# A nanobody against the citrate lyase acyl carrier protein

An arginine stands out on one helix of the bacterial citrate lyase acyl carrier protein, a positive charge amid acidic and hydrophobic neighbors beside an exposed strand edge. This was the site for a 125-residue nanobody. Every structure and outcome here was computed, with verdicts coming from predicted complexes rather than experiments.

Target sequence: MKINQPAVAGTLESGDVMIRIAPLDTQDIDLQINSSVEKQFGDAIRTTILDVLARYNVRGVQLNVDDKGALDCILRARLEALLARASGIPALPWEDCQ

Starting nanobody: DVQLVESGGGLVNPGGSLRLSCAASGRTISDYDVGWFRQAPGKEREFVVAIWGNGRGNDAVSLEGRFTISRDNAKNTVYLQINSLRPEDTAVYYCASQRRDSNWIRFRAEAFDYWGQGTLVTVSS

Modelled complex:
């Protein structure tokens, strides 16, 4: 999946996450995470984000994630919506929350 | 400090496969993000693939589906499997590591603190 334009998804409300993406001119990944639950869930949040990027083979991006305690499924949903907006693809294959 | 030593490079025919090893010493490799980079003659160092955390995220960011990364914690070693080799894969391959950080993940050369000396892969044409 190629990221062609910057985009934003989500909110800064409690239980949500705001994510910003911008394309880079290299194949590098630059991910910054700020989370209100970092001490307890920082590694899980990091893993979820990287797993989604891997699933869609996303490279050459800067991501800024501002998490206010979102559930894993909310984080995935916001990130997938963001990737669709940033790539110009109308819909992505989604996995629902369980 | 962690020390990294790559091995497994060599001359291979197009369409062949090669398994590179990155043996770590001084520190436990599972505490680091480990990436593979490559540099072809006259080109910039290019990110190939990374593995992070407890071994999750194999293939997270691979140049192509031909590159598979894995970790053997018992041997303190990371592997890069390269399949369907092509002449454009000819490069020096570097293993690199960075400390794990929950707030910043940067898979780019300037963010990696510890580097091996590289192993040469040559794919004949």

Numbering is sequential along each chain and follows no antibody scheme. In the starting model, the binder's CDR3 ran along the target strand, with N103, I105 and F107 pairing backbone to backbone with target I33, L31 and I29. The helix arginine, target R46, formed a salt bridge with binder D33 in CDR1. Each design altered the running best, and all substitutions were in the binder.

## R100->D

Introduced into the binder, R100->D gave a far weaker predicted affinity. R100 in CDR3 sat near the like charge of target R46, so an acid might have seemed a natural fit, but the complex could no longer be placed reliably. The nearby target D43 may have opposed it, although no contacts were available to confirm that.

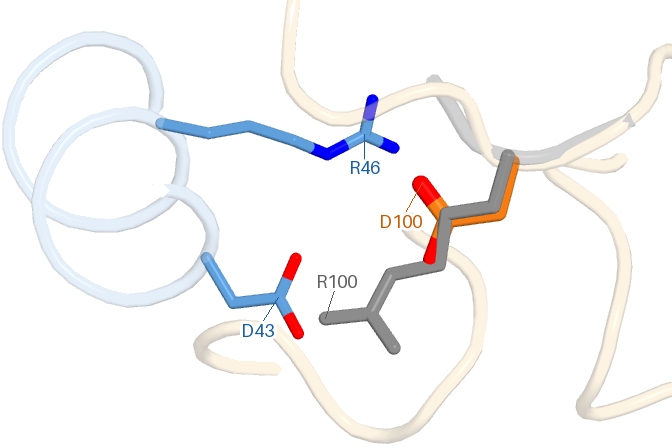
R100->D overlaid on the earlier pose near target D43 and R46, with the old side chain gray, the new one orange and target residues blue. Throughout, dashed lines are the polar contacts of just the one model drawn; only those that persist from model to model count as bonds in the text.

## S102->D, I105->L and R106->G

The binder bearing S102->D, I105->L and R106->G was predicted to engage the target much less tightly than the running best, and had no dependable pose. Within CDR3, S102 had hydrogen-bonded to target D43, I105 had nestled against L31, R46 and L50, and R106 had bridged to D30. An acid facing D43 and a flexible glycine in the paired strand were both plausible liabilities.

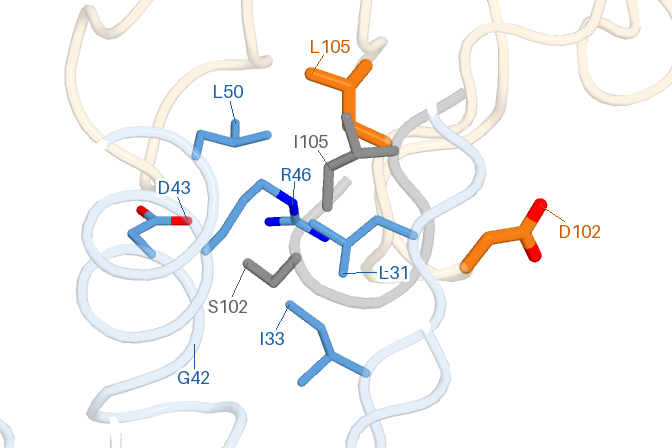
I105->L and S102->D with target L31, I33, G42, D43, R46 and L50.

## D33->G and R100->L

Checked computationally, D33->G with R100->L looked like a downgrade. The pair removed both the salt bridge to target R46 and the like charge beside it, and the docking became uncertain. Losing the bridge may have outweighed any relief from repulsion, but the two effects could not be separated.

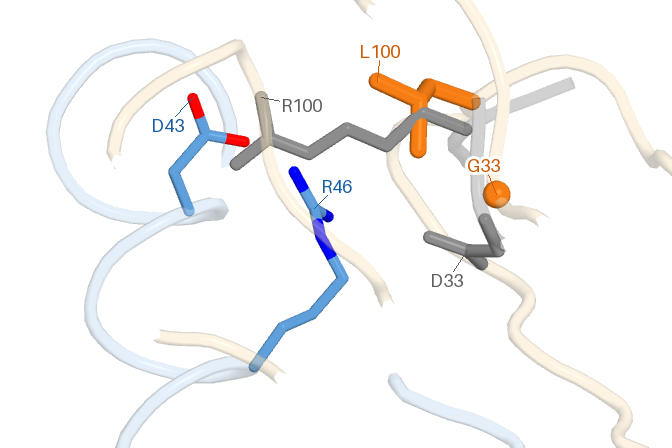
R100->L and D33->G near target D43 and R46.

## D59->I and W104->H

Following D59->I and W104->H, the binder was expected to hold about as tightly as the running best. In CDR2, I59 reached target D51, where the aspartate had lacked a steady partner. H104 kept the tryptophan's packing on target Q32 and added hydrogen bonds to D30 and Q32. Meanwhile binder R106 lost its bridge to D30, and the framework lost hydrogen bonds to target R59. Gains and losses apparently cancelled, and the pair was not kept.

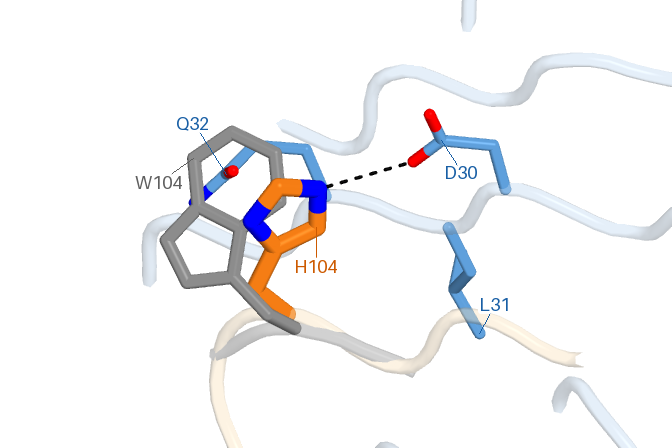
W104->H beside target D30, L31 and Q32.

## I105->V

Engineered into the running best, I105->V tightened predicted binding and was carried forward. Valine preserved the backbone pairing with target L31 and the packing against L31, R46 and L50, while framework V61 and L63 each gave up a contact. The contacts did not explain the gain; perhaps a smaller, still beta-branched side chain fitted more easily between strand and helix.

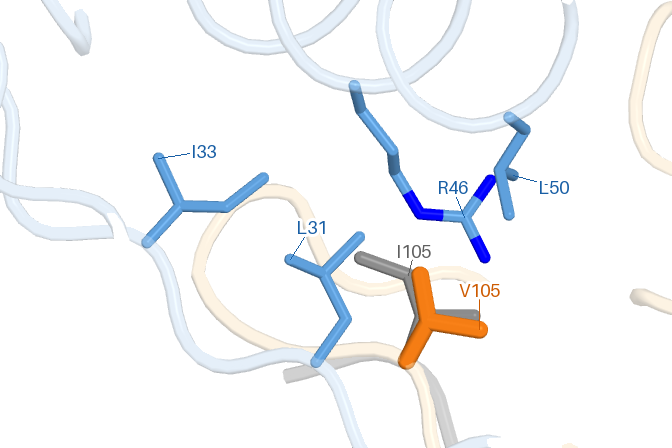
I105->V among target L31, I33, R46 and L50.

## R106->G and F107->Y

Once introduced, R106->G and F107->Y severely compromised the predicted affinity, leaving no trustworthy pose. R106 had supplied a salt bridge to target D30, and F107 had lain against I29 and L50. Glycine, a poor strand former, had now featured in two large setbacks, though never alone.

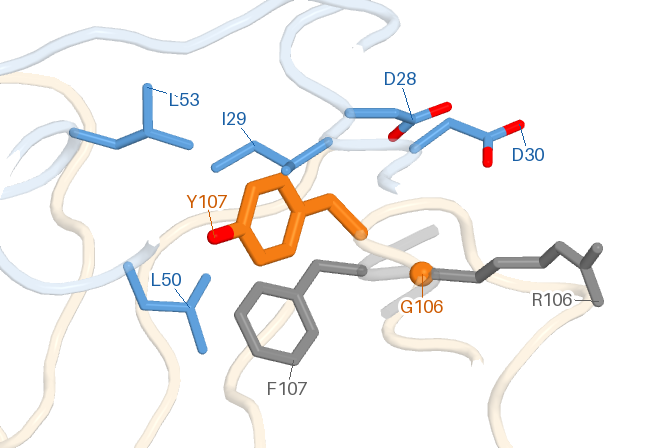
F107->Y and R106->G overlaid on the earlier pose with target D28, I29, D30, L50 and L53.

## R100->S and N103->F

The binder carrying R100->S and N103->F engaged the target far less tightly in the prediction, without a well-defined position. R100 had leaned on target R46, while N103 had hydrogen-bonded to E38 and the backbone of I33. A phenyl ring cannot make asparagine's side-chain bonds, a likely cost, although the serine may have contributed.

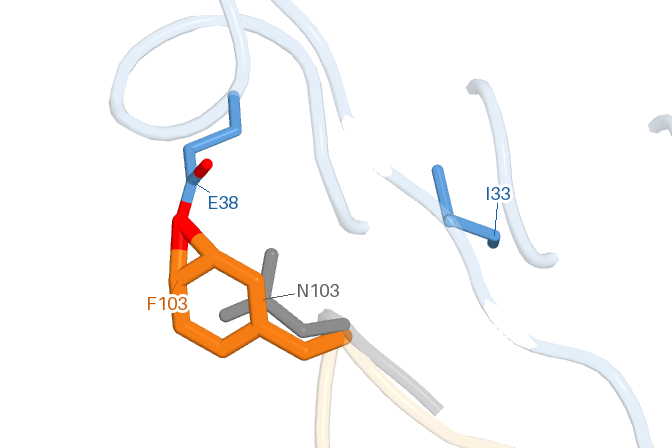
N103->F near target I33 and E38.

## N54->R and D59->E

In silico, N54->R with D59->E looked like an upgrade, and both were kept. Neither CDR2 position had touched the target consistently. R54 now formed a salt bridge with target D43 and binder W52 gained packing on T47, while E59 remained unengaged. Complementing the helix's acid was the likeliest explanation, but the arginine was not tested alone.

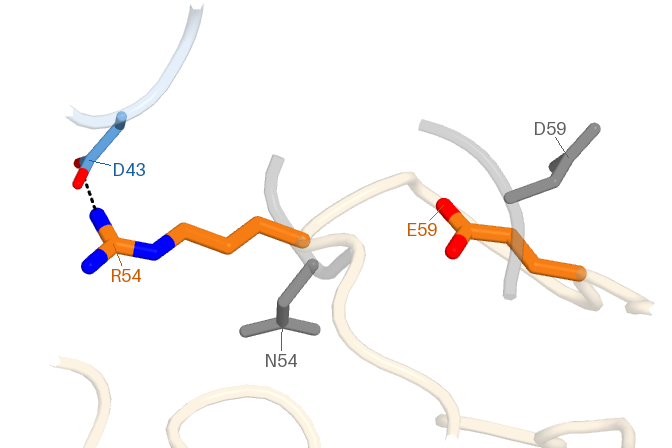
N54->R and D59->E with target D43.

## R106->Y, F107->Y and R108->I

After R106->Y, F107->Y and R108->I, the binder was expected to bind much more weakly, and no convincing complex emerged. R106 had by then only grazed target I29 and D30, F107 still paired with I29, and R108 bridged to D28 and D30. Stripping two positive charges from opposite this acidic patch probably hurt.

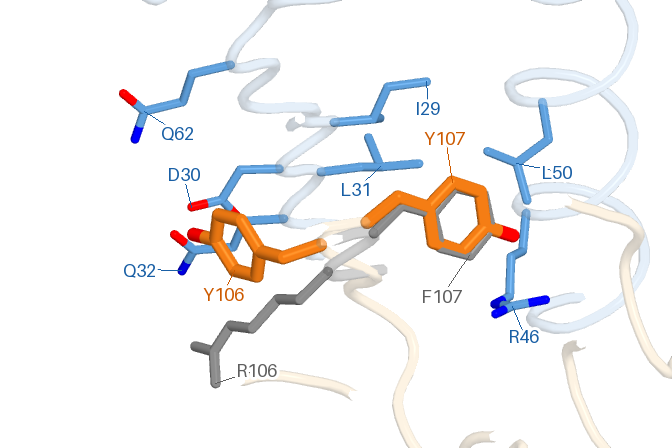
F107->Y and R106->Y overlaid on the earlier pose with target I29, D30, L31, Q32, R46, L50 and Q62.

## R100->W, D101->Y and W104->Q

Built into the running best, R100->W, D101->Y and W104->Q greatly loosened predicted binding. W100 replaced the like charge with packing on target D43 and R46 and a hydrogen bond to D43, and Y101 retained the backbone-mediated bond to R46. However, Q104 only brushed target Q32, and binder W52 lost its hold on T47, D51 and A54. The added aromatic bulk may have disturbed the fit along the helix.

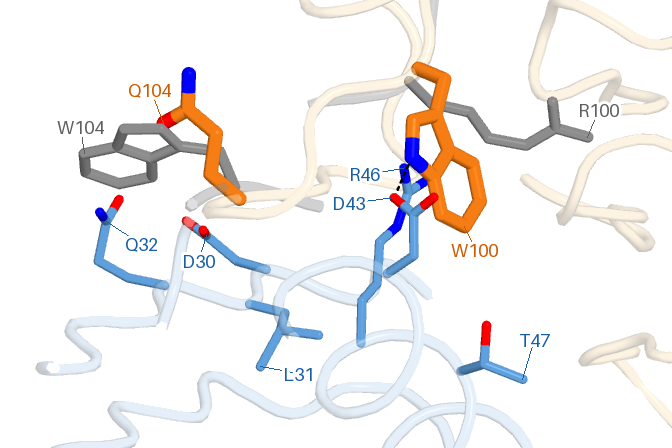
W104->Q and R100->W with target D30, L31, Q32, D43, R46 and T47.

## R106->L

Introduced alone, R106->L gave a sharply reduced predicted affinity and an unresolved pose. The arginine's faint contacts with target I29 and D30 hardly accounted for this. Since every design replacing it had fared badly, its charge may have mattered near the acidic strand even without a steady salt bridge, or it may have supported the loop's shape.

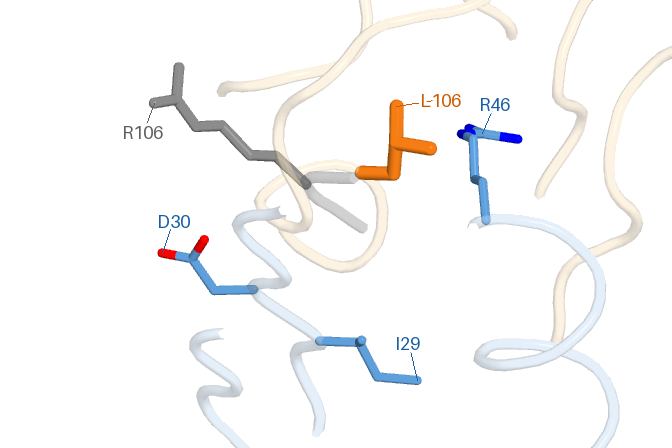
R106->L overlaid on the earlier pose near target I29, D30 and R46.

## W52->L

The binder bearing W52->L was modelled as engaging less tightly than the running best. This CDR2 tryptophan had covered target T47, L50 and A54 and hydrogen-bonded to D51. Leucine packed only on R46 and L50, and binder N103 lost its bond to target E38. Leucine offered less surface and no polar group in exchange, which may explain the drop.

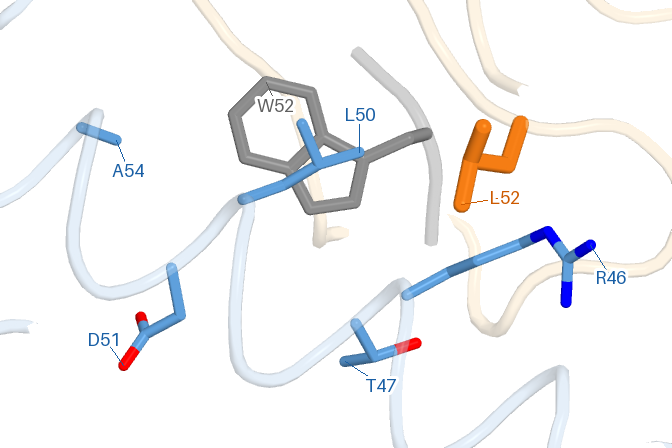
W52->L against target R46, T47, L50, D51 and A54.

## R100->P, D101->A and F107->Y

Checked computationally, R100->P, D101->A and F107->Y looked like a major upgrade, and all three were carried forward. Proline removed the like charge and scarcely touched target R46, while A101 kept the backbone-mediated bond to it. Y107 stayed paired with target I29 but left L50, and framework F47 gained contact with target R59.

Charge removal alone seemed insufficient, since earlier designs without R100 had lost ground; proline may also have stiffened the loop favorably. No single substitution could be credited, but tyrosine at 107 was evidently tolerable with R106 present.

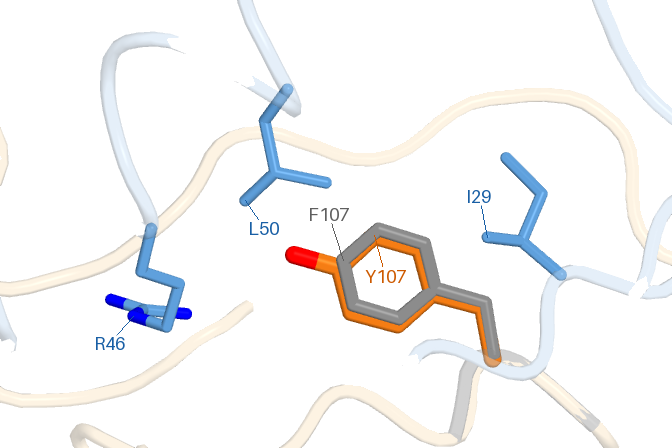
F107->Y with target I29, R46 and L50.

## Y107->R

Following Y107->R, predicted binding was far weaker and the binder's placement became doubtful. Tyrosine, like phenylalanine before it, had rested on target I29. Despite the acids nearby, this position appeared to need a ring against that hydrophobic side chain.

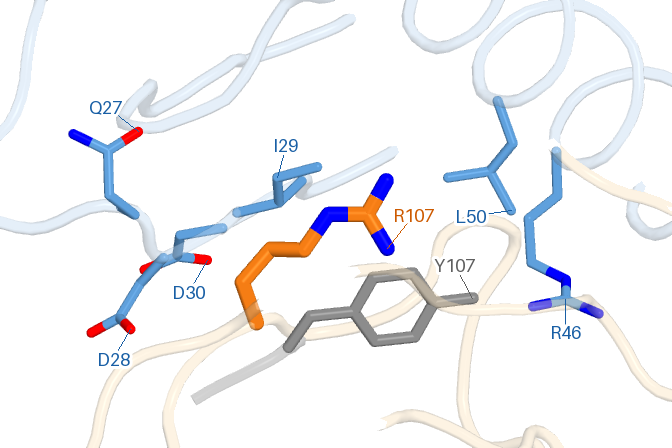
Y107->R overlaid on the earlier pose with target Q27, D28, I29, D30, R46 and L50.

## S102->Y

Engineered into the running best, S102->Y loosened computed binding considerably. Serine had hydrogen-bonded to target E38 and sat close against G42. Tyrosine merely packed on E38, and several binder contacts elsewhere rearranged. The ring was probably too large for this close approach to the helix.

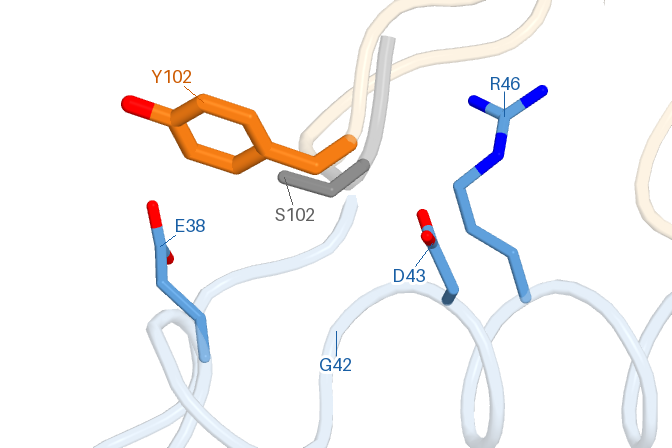
S102->Y beside target E38, G42, D43 and R46.

## W52->S

Introduced into the binder, W52->S improved the predicted affinity and was kept. The tryptophan, by now packing on target L50 and D51, gave way to a serine that hydrogen-bonded to R46. Binder R56 gained a salt bridge to target D51, E59 bonded to T47, and R54 packed on D43, although framework F47 lost contacts. A small polar residue apparently let CDR2 settle against the helix. Leucine could not have made that hydrogen bond, though it was also tried in a different background.

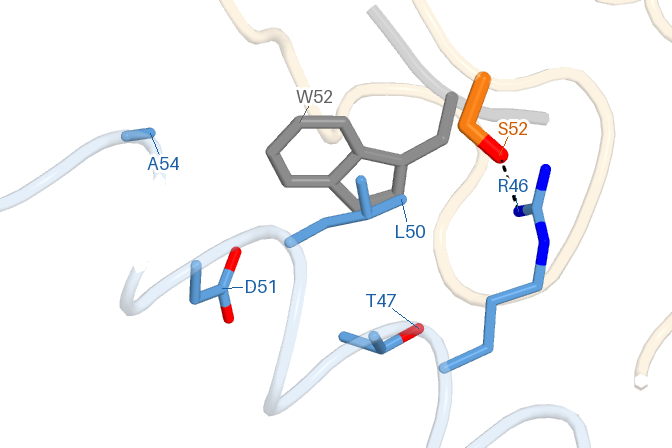
W52->S with target R46, T47, L50, D51 and A54.

## D33->E

The binder with D33->E was predicted to engage far less tightly than the running best. Glutamate preserved the salt bridge to target R46, but the pose shifted and binder S52 lost its bond to that arginine. One extra methylene seemed enough to upset the geometry.

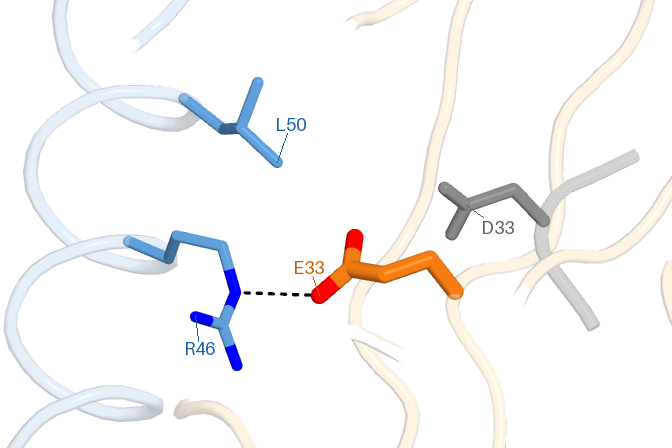
D33->E near target R46 and L50.

## S102->N

In silico, S102->N looked like a wash and was not adopted. Asparagine traded serine's hydrogen bond to target E38 for one to its backbone, stayed against G42 and reached D43. Binder R106 also gained a bond to target Q32. A compact, neutral polar residue appeared sufficient here.

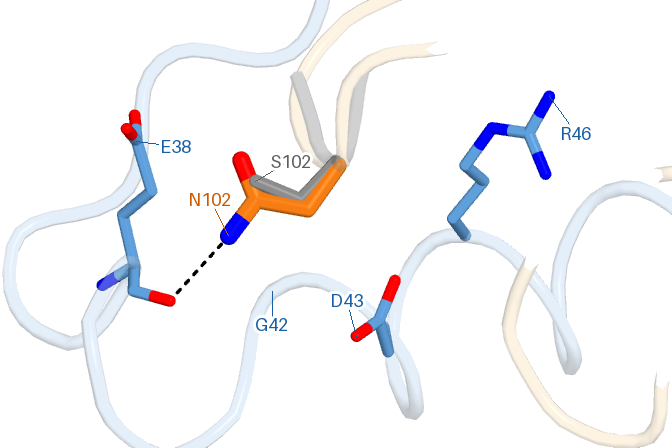
S102->N beside target E38, G42, D43 and R46.

## The final design

The best design overall was the one completed by W52->S, which also carried N54->R, D59->E, R100->P, D101->A, I105->V and F107->Y. It was predicted to bind far better than the start, with a confidently modelled interface.

Final nanobody: DVQLVESGGGLVNPGGSLRLSCAASGRTISDYDVGWFRQAPGKEREFVVAISGRGRGNEAVSLEGRFTISRDNAKNTVYLQINSLRPEDTAVYYCASQRPASNWVRYRAEAFDYWGQGTLVTVSS

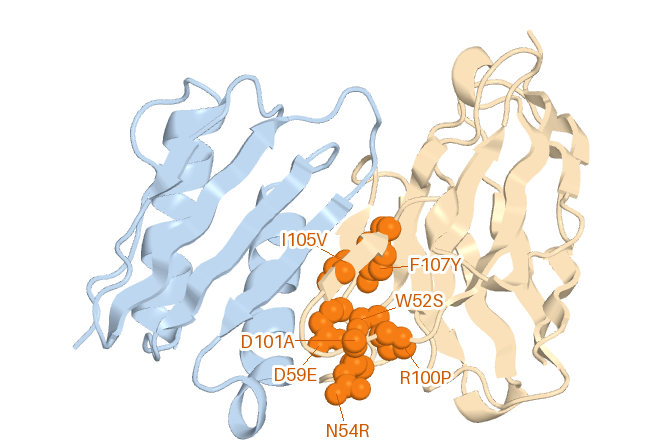
The whole final complex, with the target pale blue, the binder pale orange and side chains differing from the start as orange spheres.

## What this target wants

The predictions favored a CDR3 that pairs with target I29, L31 and I33, using asparagine at binder 103, a compact valine at 105 and an aromatic ring at 107. Around target R46, they favored the short acid D33 and a small hydrogen-bonding residue at 52, with P100 and A101 supported only as a group with Y107. Binder arginines suited the target's acids: R54 at D43, R56 at D51, and R106 and R108 near D28 and D30. Position 102 did best with serine or asparagine.

They disfavored replacing R106, putting arginine at 107, lengthening D33, placing an acid at 100, and crowding the helix with a large ring at 102.